Biochemist: A leucine sits just ahead of the Cys-Gly-Thr-Cys motif in our target, a thioredoxin family protein from Bacillaceae. The binder is a nanobody, numbered sequentially along its chain.

Target: MIELQPKQWTEFTKQHGVHYVYFYTPLCGTCQLATKMLKVVGEALDVNIFSCNLNFIPEKARQYEIESVPCLTIWRDGTIIEKIYAFHSVQHLYEIIKRYE

Starting nanobody: QVQLQESGGGLVQAGGSLRLSCAASGSISSGNPMGWYRQAPGKEREFVAGIPGDGRTKYADSVKGRFTISRDNAKNTVYLQMNSLKPEDTAVYYCAVERIGSPYPGGGSIRFGVYWGQGTQVTVSS

In silico complex, binder last:
Amino acid sequence: MIELQPKQWTEFTKQHGVHYVYFYTPLCGTCQLATKMLKVVGEALDVNIFSCNLNFIPEKARQYEIESVPCLTIWRDGTIIEKIYAFHSVQHLYEIIKRYE
Amino acid sequence: QVQLQESGGGLVQAGGSLRLSCAASGSISSGNPMGWYRQAPGKEREFVAGIPGDGRTKYADSVKGRFTISRDNAKNTVYLQMNSLKPEDTAVYYCAVERIGSPYPGGGSIRFGVYWGQGTQVTVSS
């Protein structure tokens, strides 16, 4: 899983295709399990899932209307096309991401 | 509405120890996560250690086993005991108090964010 630093956002938003960004904060209780689940899914599907600590860029939470963490976002051509707040299971996340692969 | 006062920074030899303190005042409760971040010259600010309202401590891998965070809820103060210091620990250390986001989508006036302290310099000489 690749951490997005604040300075990397401009280049990230120029990327073509489908990308996955997981928003978290370090002290979010449910984020520990969510992180483990997404690492498993990323390895199983051989996809890069980016992670972003919202404590560094709280303005992105407002801009993209991120209501809570953990939140998985799916991007196409620099635009969010899906937000997932309910992480249920590894299988659930696997099926969601697989639809875009 | 939250004010943070850090102290305890300074110059120390490699292998030495320092204890940082951060006293919080204003609109804060034991439920707000508190912690420490650091920023070395030319680098991005990074998470170091934190303690949420439920008491489960979290550490960056780079400091695990060497740093210990603790919290005095009666004083709204968080402490960072830094042992076995290395030159790469040299940075400005910032106290942070996290705002809590809503668990429900669309739930009112929710603001993500962090209240930052002014920072305290830690310098570890080799």

Structural biologist: Every structure and binding verdict here comes from computation, not measurement.

Biochemist: The starting nanobody is our first working design. Would Gly106Lys/Gly107Phe/Val114Tyr in CDR3 be an upgrade for binding?

Structural biologist: No, a predicted downgrade. Two flexible glycines gain large side chains, and a valine becomes aromatic. Neither nanobody has a reliable placement on the target, so contacts cannot explain it.

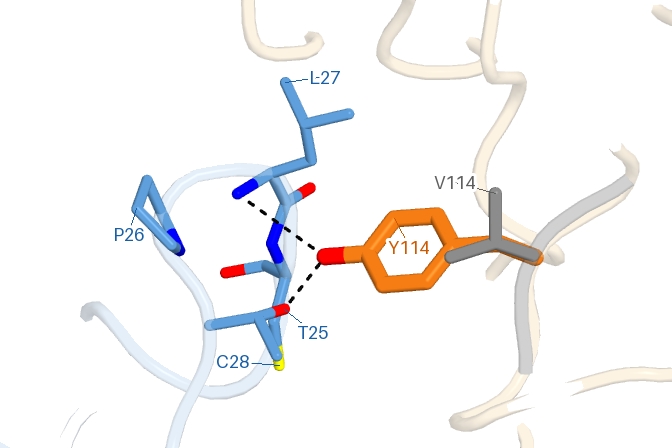
Val114Tyr near target Thr25, Pro26, Leu27 and Cys28, overlaid on the new pose, with the old side chain gray, the new orange and target residues blue. Each close-up shows one of several predicted models, with close polar atoms joined by dashes; the description keeps to bonds found in a majority of the models.

Biochemist: Which binds more tightly, Pro33Met/Pro105Lys/Val114Thr or the working design?

Structural biologist: The working design, by prediction. The variant removes backbone-restraining prolines from CDR1 and CDR3 and makes position 114 polar. Its docking remains uncertain, and I cannot single out one substitution.

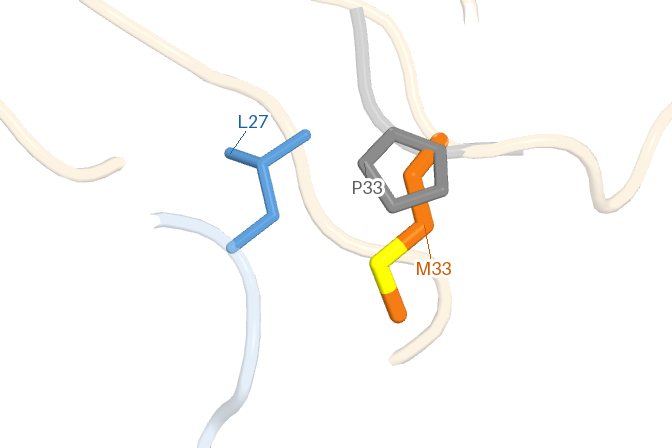
Pro33Met beside target Leu27.

Biochemist: Is Tyr104Trp worth synthesizing if my goal is tighter binding?

Structural biologist: No, it is predicted to bind worse. A larger aromatic ring in CDR3 still leaves no dependable binding mode to interpret.

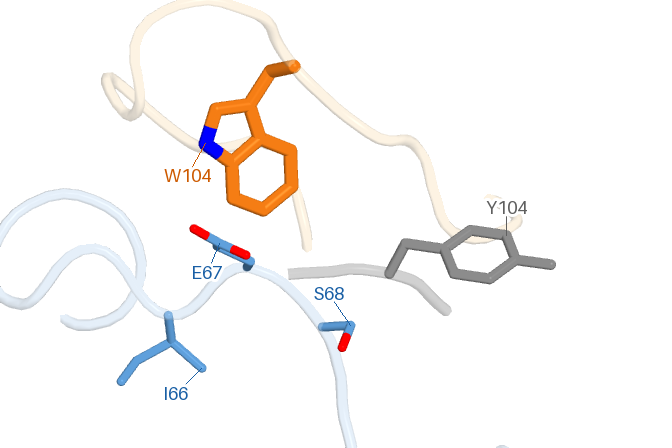
Tyr104Trp overlaid near target Ile66, Glu67 and Ser68.

Biochemist: Suppose someone swaps in Val114Leu. Is that an upgrade?

Structural biologist: No, a computed downgrade. This CDR3 side chain stays hydrophobic and grows by one carbon, but without a trustworthy placement the cause is unclear.

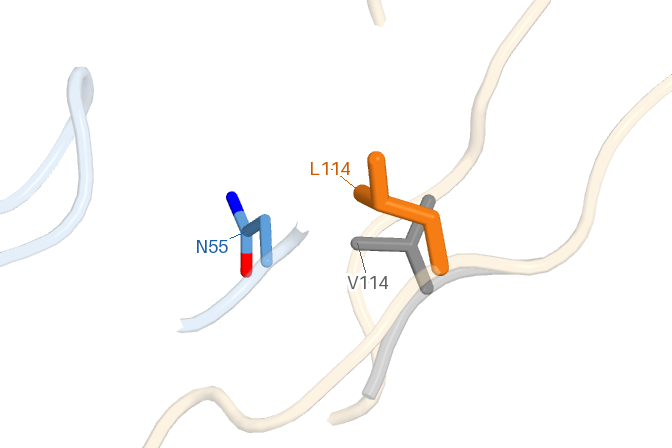
Val114Leu beside target Asn55.

Biochemist: Compare Gly50Pro with the working design. Which holds the target more tightly?

Structural biologist: The working design is expected to. Proline at the start of CDR2 restricts the backbone and removes an amide hydrogen, which might strain the fold. There are no reliable contacts to consult.

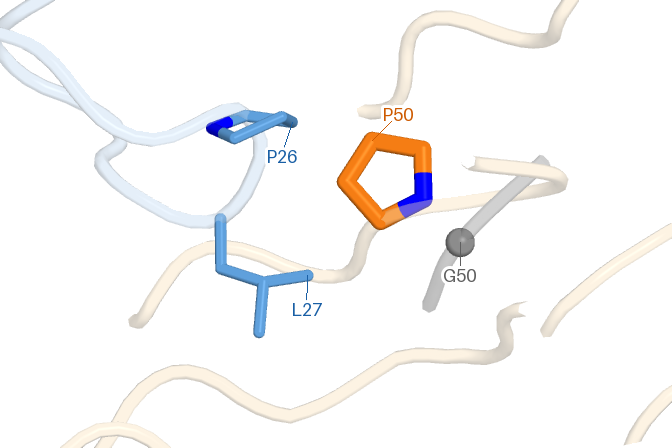
Gly50Pro near target Pro26 and Leu27.

Biochemist: Is Pro52Arg worth making?

Structural biologist: Yes, likely, since predicted binding improves. The nanobody now takes a definite position, with Arg52 in CDR2 against target Leu27, the leucine you mention. Arginine's hydrocarbon stem may suit that nonpolar side chain, or losing proline may free the loop. This becomes the working design.

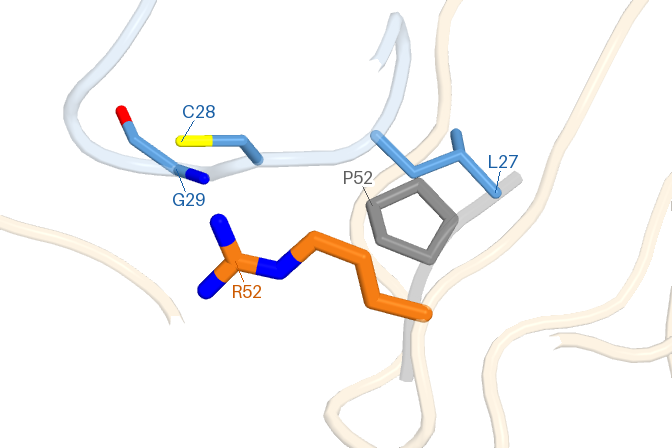
Pro52Arg with target Leu27, Cys28 and Gly29.

Biochemist: Would adding Pro105Arg be an upgrade?

Structural biologist: No, more of a wash in the predictions. Neither residue keeps a hold on the target from this CDR3 position. Binder Lys58 gains contact with target Pro26, without evident benefit, so Pro105 stays.

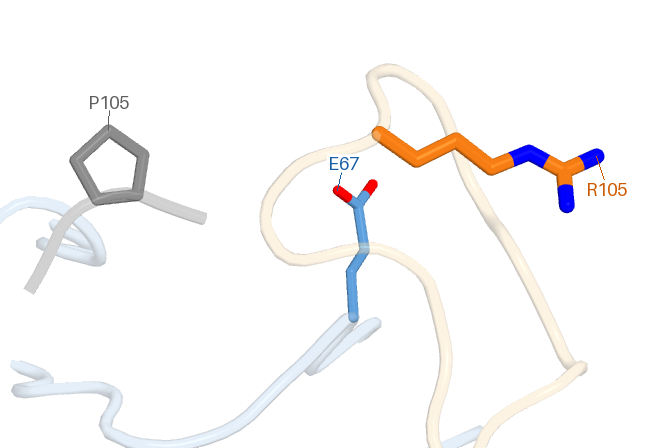
Pro105Arg overlaid near target Glu67.

Biochemist: Which is the tighter binder, Met34Leu/Glu98Ser/Gly113Phe or the working design?

Structural biologist: The working design, by a wide predicted margin. Its Glu98 in CDR3 hydrogen-bonds to target Asn55, while its Met34 and Gly113 graze target Leu27 and Pro58, respectively. The variant no longer docks convincingly. Serine may be too short for that bond, or phenylalanine too bulky in glycine's place.

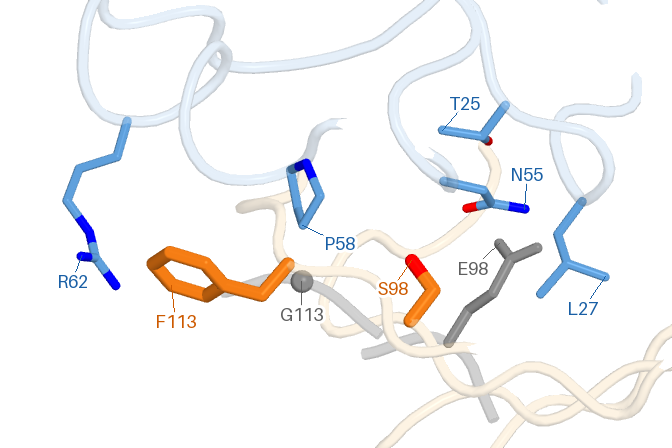
Gly113Phe and Glu98Ser with target Thr25, Leu27, Asn55, Pro58 and Arg62.

Biochemist: Does Ile110Thr merit synthesis?

Structural biologist: Probably yes, as modelled binding is tighter. Ile110 in CDR3 only brushes target Ile66 and Glu67, and threonine makes no lasting contact. Binder Phe47 also leaves target Leu27, so the contacts do not explain the gain. Perhaps a small polar residue suits a poorly buried position. We carry it forward.

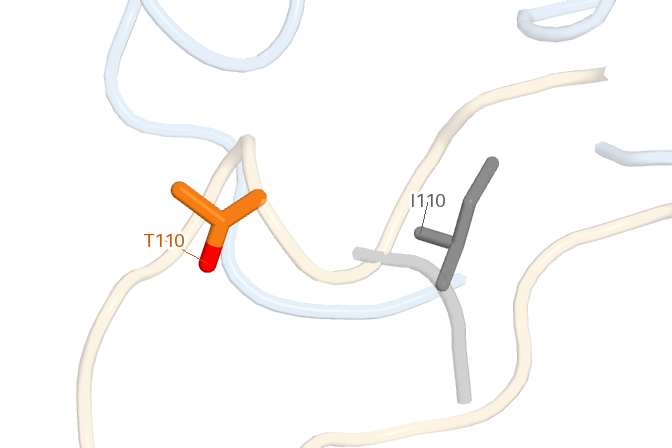
Ile110Thr overlaid, with no target residue near enough to draw.

Biochemist: Suppose we introduce Phe112Tyr/Gly113Ser/Val114Asp. An upgrade?

Structural biologist: No, a large predicted downgrade. Binder Phe112 nestles among target Leu54, Ala61, Glu67, Ser68 and Val69. Binder Gly113 skims target Pro58, and binder Val114 rests on target Asn55. With all three more polar, the placement becomes unreliable, possibly because burying hydroxyls or a charge without partners is costly.

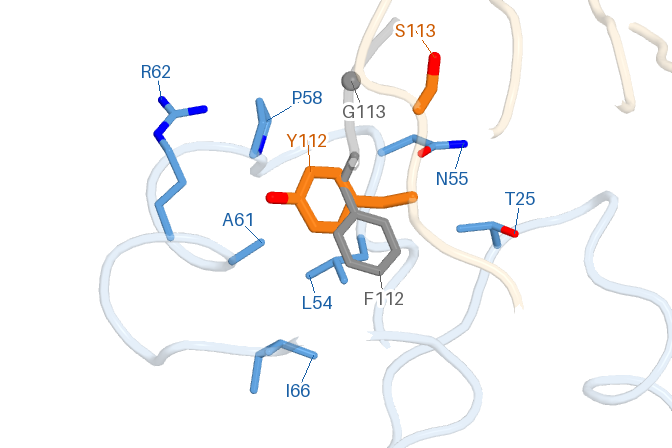
Phe112Tyr and Gly113Ser amid target residues including Leu54, Asn55, Pro58 and Ala61.

Biochemist: Between Ser102Arg and the working design, which binds better?

Structural biologist: The working design, as computed. Neither serine nor the long, cationic arginine engages the target steadily from this part of CDR3. Binder Phe47 regains target Leu27, which hardly explains a loss.

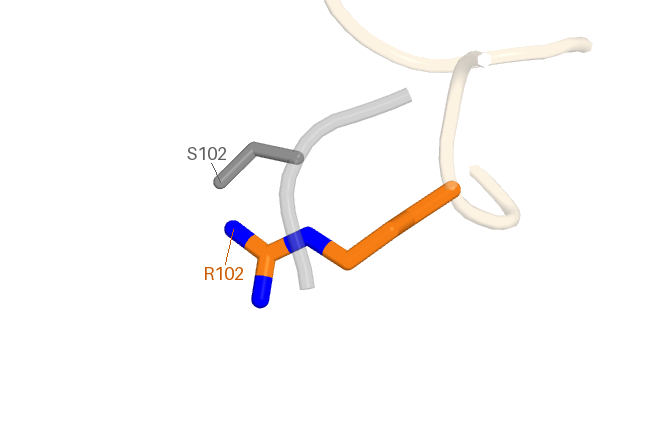
Ser102Arg overlaid, with no target residue within drawing range.

Biochemist: Is Pro33Ala worth synthesizing?

Structural biologist: No, it is expected to bind far worse. Both residues lie against target Leu27 from CDR1. Binder Phe47 picks up that leucine too, while framework Glu44 loses its packing with target Lys7. These changes seem small for such a drop, so I suspect proline's ring holds CDR1 in a useful shape.

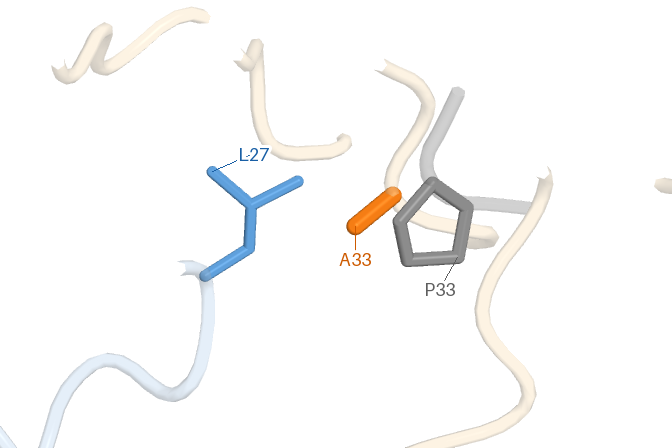
Pro33Ala beside target Leu27.

Biochemist: Would Gly108Asn/Ser109Val/Arg111Leu be an upgrade?

Structural biologist: Yes, a predicted upgrade, with a shift in pose. Binder positions 108 and 109 go from no stable contact to real engagement. Asn108 hydrogen-bonds to target Ser68 and the backbones of target Pro70 and Tyr85, and leans on target Val69. Binder Val109 pairs backbone to backbone with that valine. Position 111 trades arginine's hydrogen bond to the target Glu67 backbone for hydrophobic contact with target Leu54.

Elsewhere, binder Phe47 and Glu98 meet target Leu27, binder Tyr104 meets target Ser68, and binder Phe112 leaves target Leu54, Ala61 and Glu67. The new hydrogen bonds plausibly anchor CDR3, though credit belongs to the group. All three enter the working design.

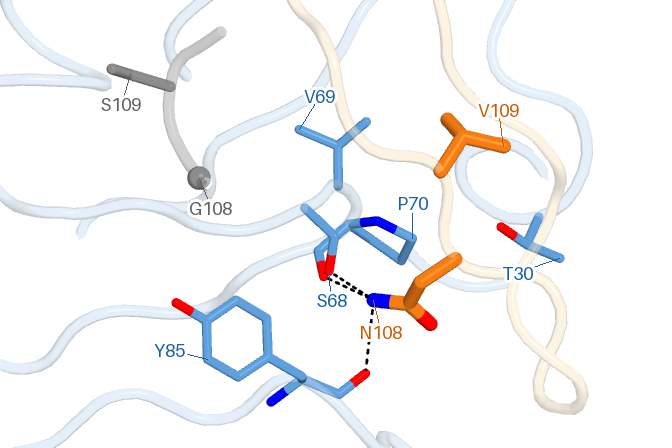
Gly108Asn and Ser109Val overlaid with target Thr30, Ser68, Val69, Pro70 and Tyr85.

Biochemist: Compare Pro33Met/Glu98Lys/Leu111Asp with that design. Which binds more tightly?

Structural biologist: The working design, by far, in the predictions. The variant has no credible docking. It replaces the proline on target Leu27, reverses the charge of the glutamate bonded to target Asn55, and offers a carboxylate to hydrophobic target Leu54. Any of these could hurt.

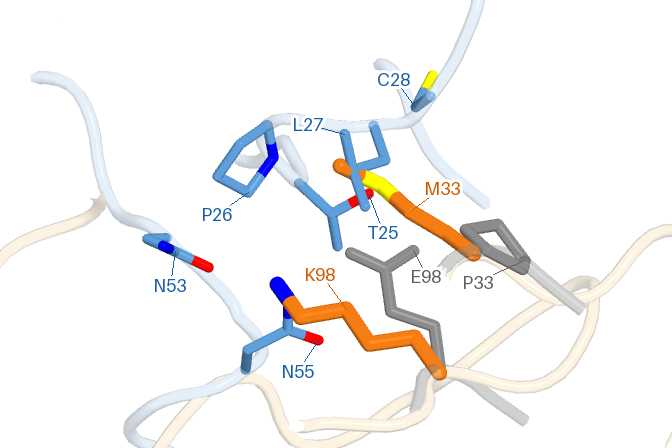
Glu98Lys and Pro33Met laid onto the earlier pose, near target residues including Leu27, Asn53 and Asn55.

Biochemist: Should I make Gly106Glu/Gly107Asp/Leu111Phe for tighter binding?

Structural biologist: Probably not, since computed binding looks unchanged. Position 106 loses a faint touch on target Thr30, while 107 keeps its backbone hydrogen bond there, which needs no particular side chain. Binder Phe111 spreads beyond target Leu54 to Thr25, Asn55, Pro58 and Ala61, and its backbone bonds to that of target Glu67. Binder Val109 also reaches target Cys28.

However, binder Thr110 loses the bond it has by now formed to the Glu67 backbone, and binder Glu98 and Tyr104 release target Leu27 and Ser68. Gains and losses may cancel, and the working design stands.

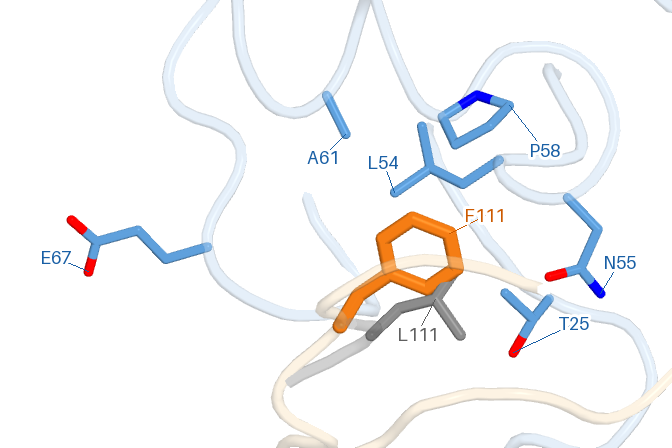
Leu111Phe with target Thr25, Leu54, Asn55, Pro58, Ala61 and Glu67.

Biochemist: Suppose someone swaps in Arg52Thr/Tyr104Arg/Phe112Leu. Is that an upgrade?

Structural biologist: Yes, a modelled upgrade. Binder Thr52 keeps target Leu27 but gives up arginine's contact with target Gly29. Binder Arg104 lies on target Ser68, as tyrosine does, and the disengaged Phe112 becomes a leucine grazing target Arg62.

Binder Arg56 now hydrogen-bonds to the target Leu27 backbone and binder Val109 meets target Cys28, while binder Phe47 and Glu98 leave Leu27. The smaller threonine may make room for Arg56, but no variant isolates that. We keep all three.

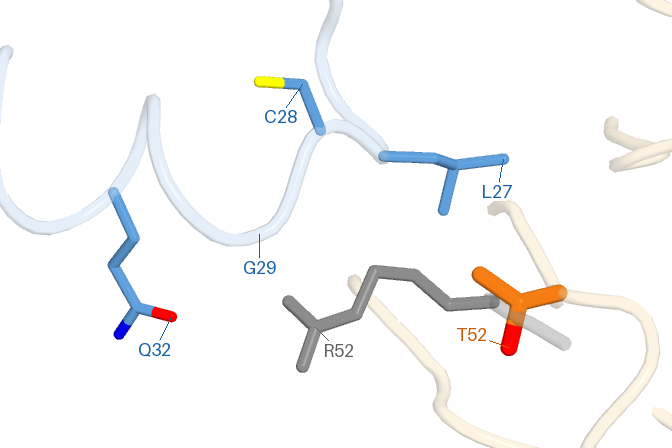
Arg52Thr with target Leu27, Cys28, Gly29 and Gln32.

Biochemist: Which binds better, Thr52Arg/Gly53Ser/Pro105Tyr or the working design?

Structural biologist: The working design, with a large predicted lead. Arginine at 52 still touches target Leu27, and positions 53 and 105 lack steady contacts either way. Binder Glu98 regains that leucine, but binder Arg56 and Thr110 lose their bonds to the target backbone, and binder Asn108 stops packing against target Ser68. Both loops may be disturbed. Arginine is favored over the original proline, so I would not call it inherently unsuitable.

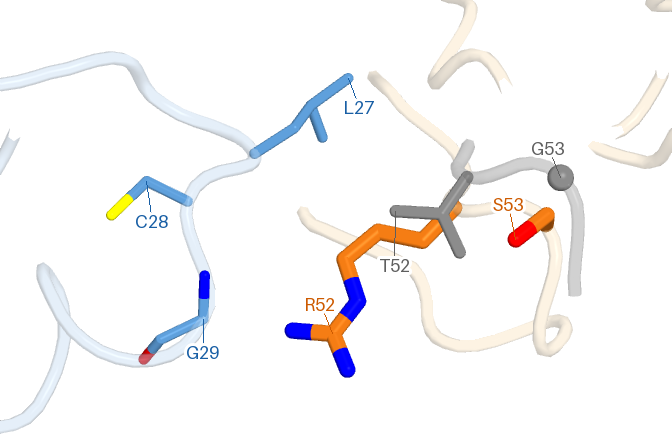
Thr52Arg and Gly53Ser near target Leu27, Cys28 and Gly29.

Biochemist: Is Ser102Arg worth synthesizing in the current background?

Structural biologist: Probably not, as predicted binding is about the same. Again neither residue holds the target. The earlier penalty apparently depends on the surrounding sequence, and serine stays.

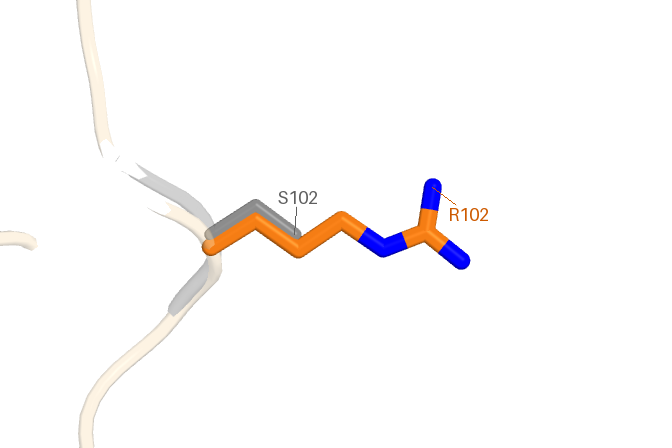
Ser102Arg, with no target residue close enough to show.

Biochemist: Would Ser102Arg/Pro105Tyr/Gly106Thr be an upgrade?

Structural biologist: No, an expected downgrade. Binder Tyr105 gains target Tyr85 and Ala86, position 106 loses its light touch on target Thr30, and 102 stays unengaged. Binder Pro103 replaces Arg104 against target Ser68, and binder Asn108 loses its bond to the target Pro70 backbone. Since Ser102Arg alone is neutral here, replacing the proline and glycine may reshape the loop unfavorably.

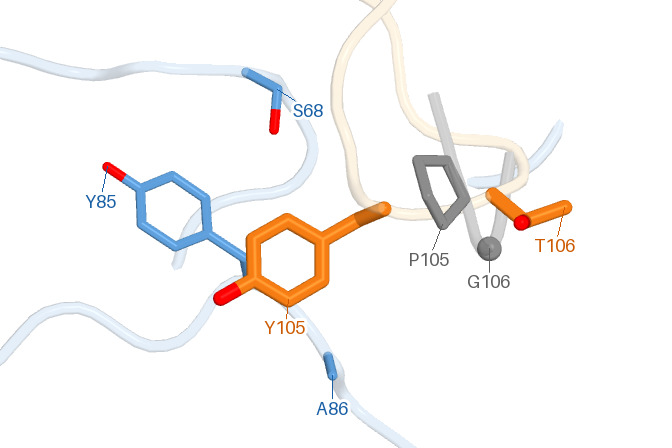
Pro105Tyr and Gly106Thr with target Ser68, Tyr85 and Ala86.

Biochemist: Which design is best overall?

Structural biologist: The one carrying Pro52Thr/Tyr104Arg/Gly108Asn/Ser109Val/Ile110Thr/Arg111Leu/Phe112Leu. It is predicted to bind far better than the start, through a confidently modelled interface.

Its sequence: QVQLQESGGGLVQAGGSLRLSCAASGSISSGNPMGWYRQAPGKEREFVAGITGDGRTKYADSVKGRFTISRDNAKNTVYLQMNSLKPEDTAVYYCAVERIGSPRPGGNVTLLGVYWGQGTQVTVSS

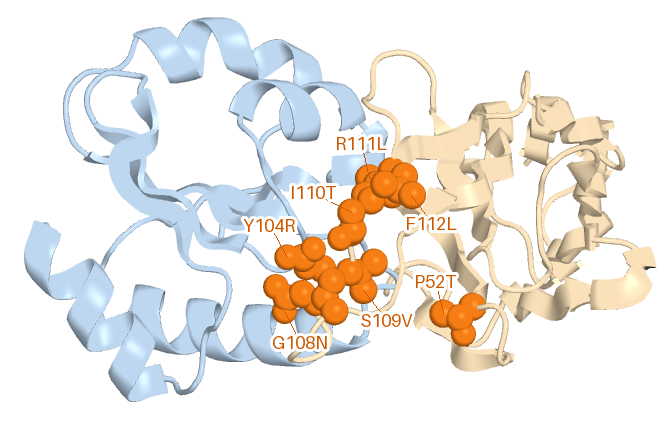
The final complex, with the target pale blue, the binder pale orange and side chains that differ from the start as orange spheres.

Biochemist: So what does this target want from a binder?

Structural biologist: The predictions favor covering target Leu27 with a rigid proline at binder position 33 and a side chain that packs from 52, threonine in the best combination, while binder Arg56 bonds to the leucine's backbone. Target Asn55 takes hydrogen bonds from binder Glu98 and Tyr37, with binder Val114 alongside. Framework Tyr37, Arg45 and Trp116 surround target Phe56, and framework Glu44 forms a salt bridge with target Lys7, though no variant tests these framework residues.

In CDR3, they favor hydrogen bonds to the target backbone from Glu67 to Pro70, supplied by binder Asn108, the Val109 backbone and a small polar Thr110. Binder Gly107 adds a backbone bond to target Thr30. Position 111 suits a hydrophobic residue, leucine or phenylalanine, against target Leu54.

They argue against replacing binder Pro33 and, from grouped substitutions only, against losing Glu98 or putting aspartate at 111 or 114. Arginine at the unengaged positions 102 and 105 brings no predicted gain, and extra aromatic packing does not appear to pay when it costs an existing hydrogen bond to the target backbone.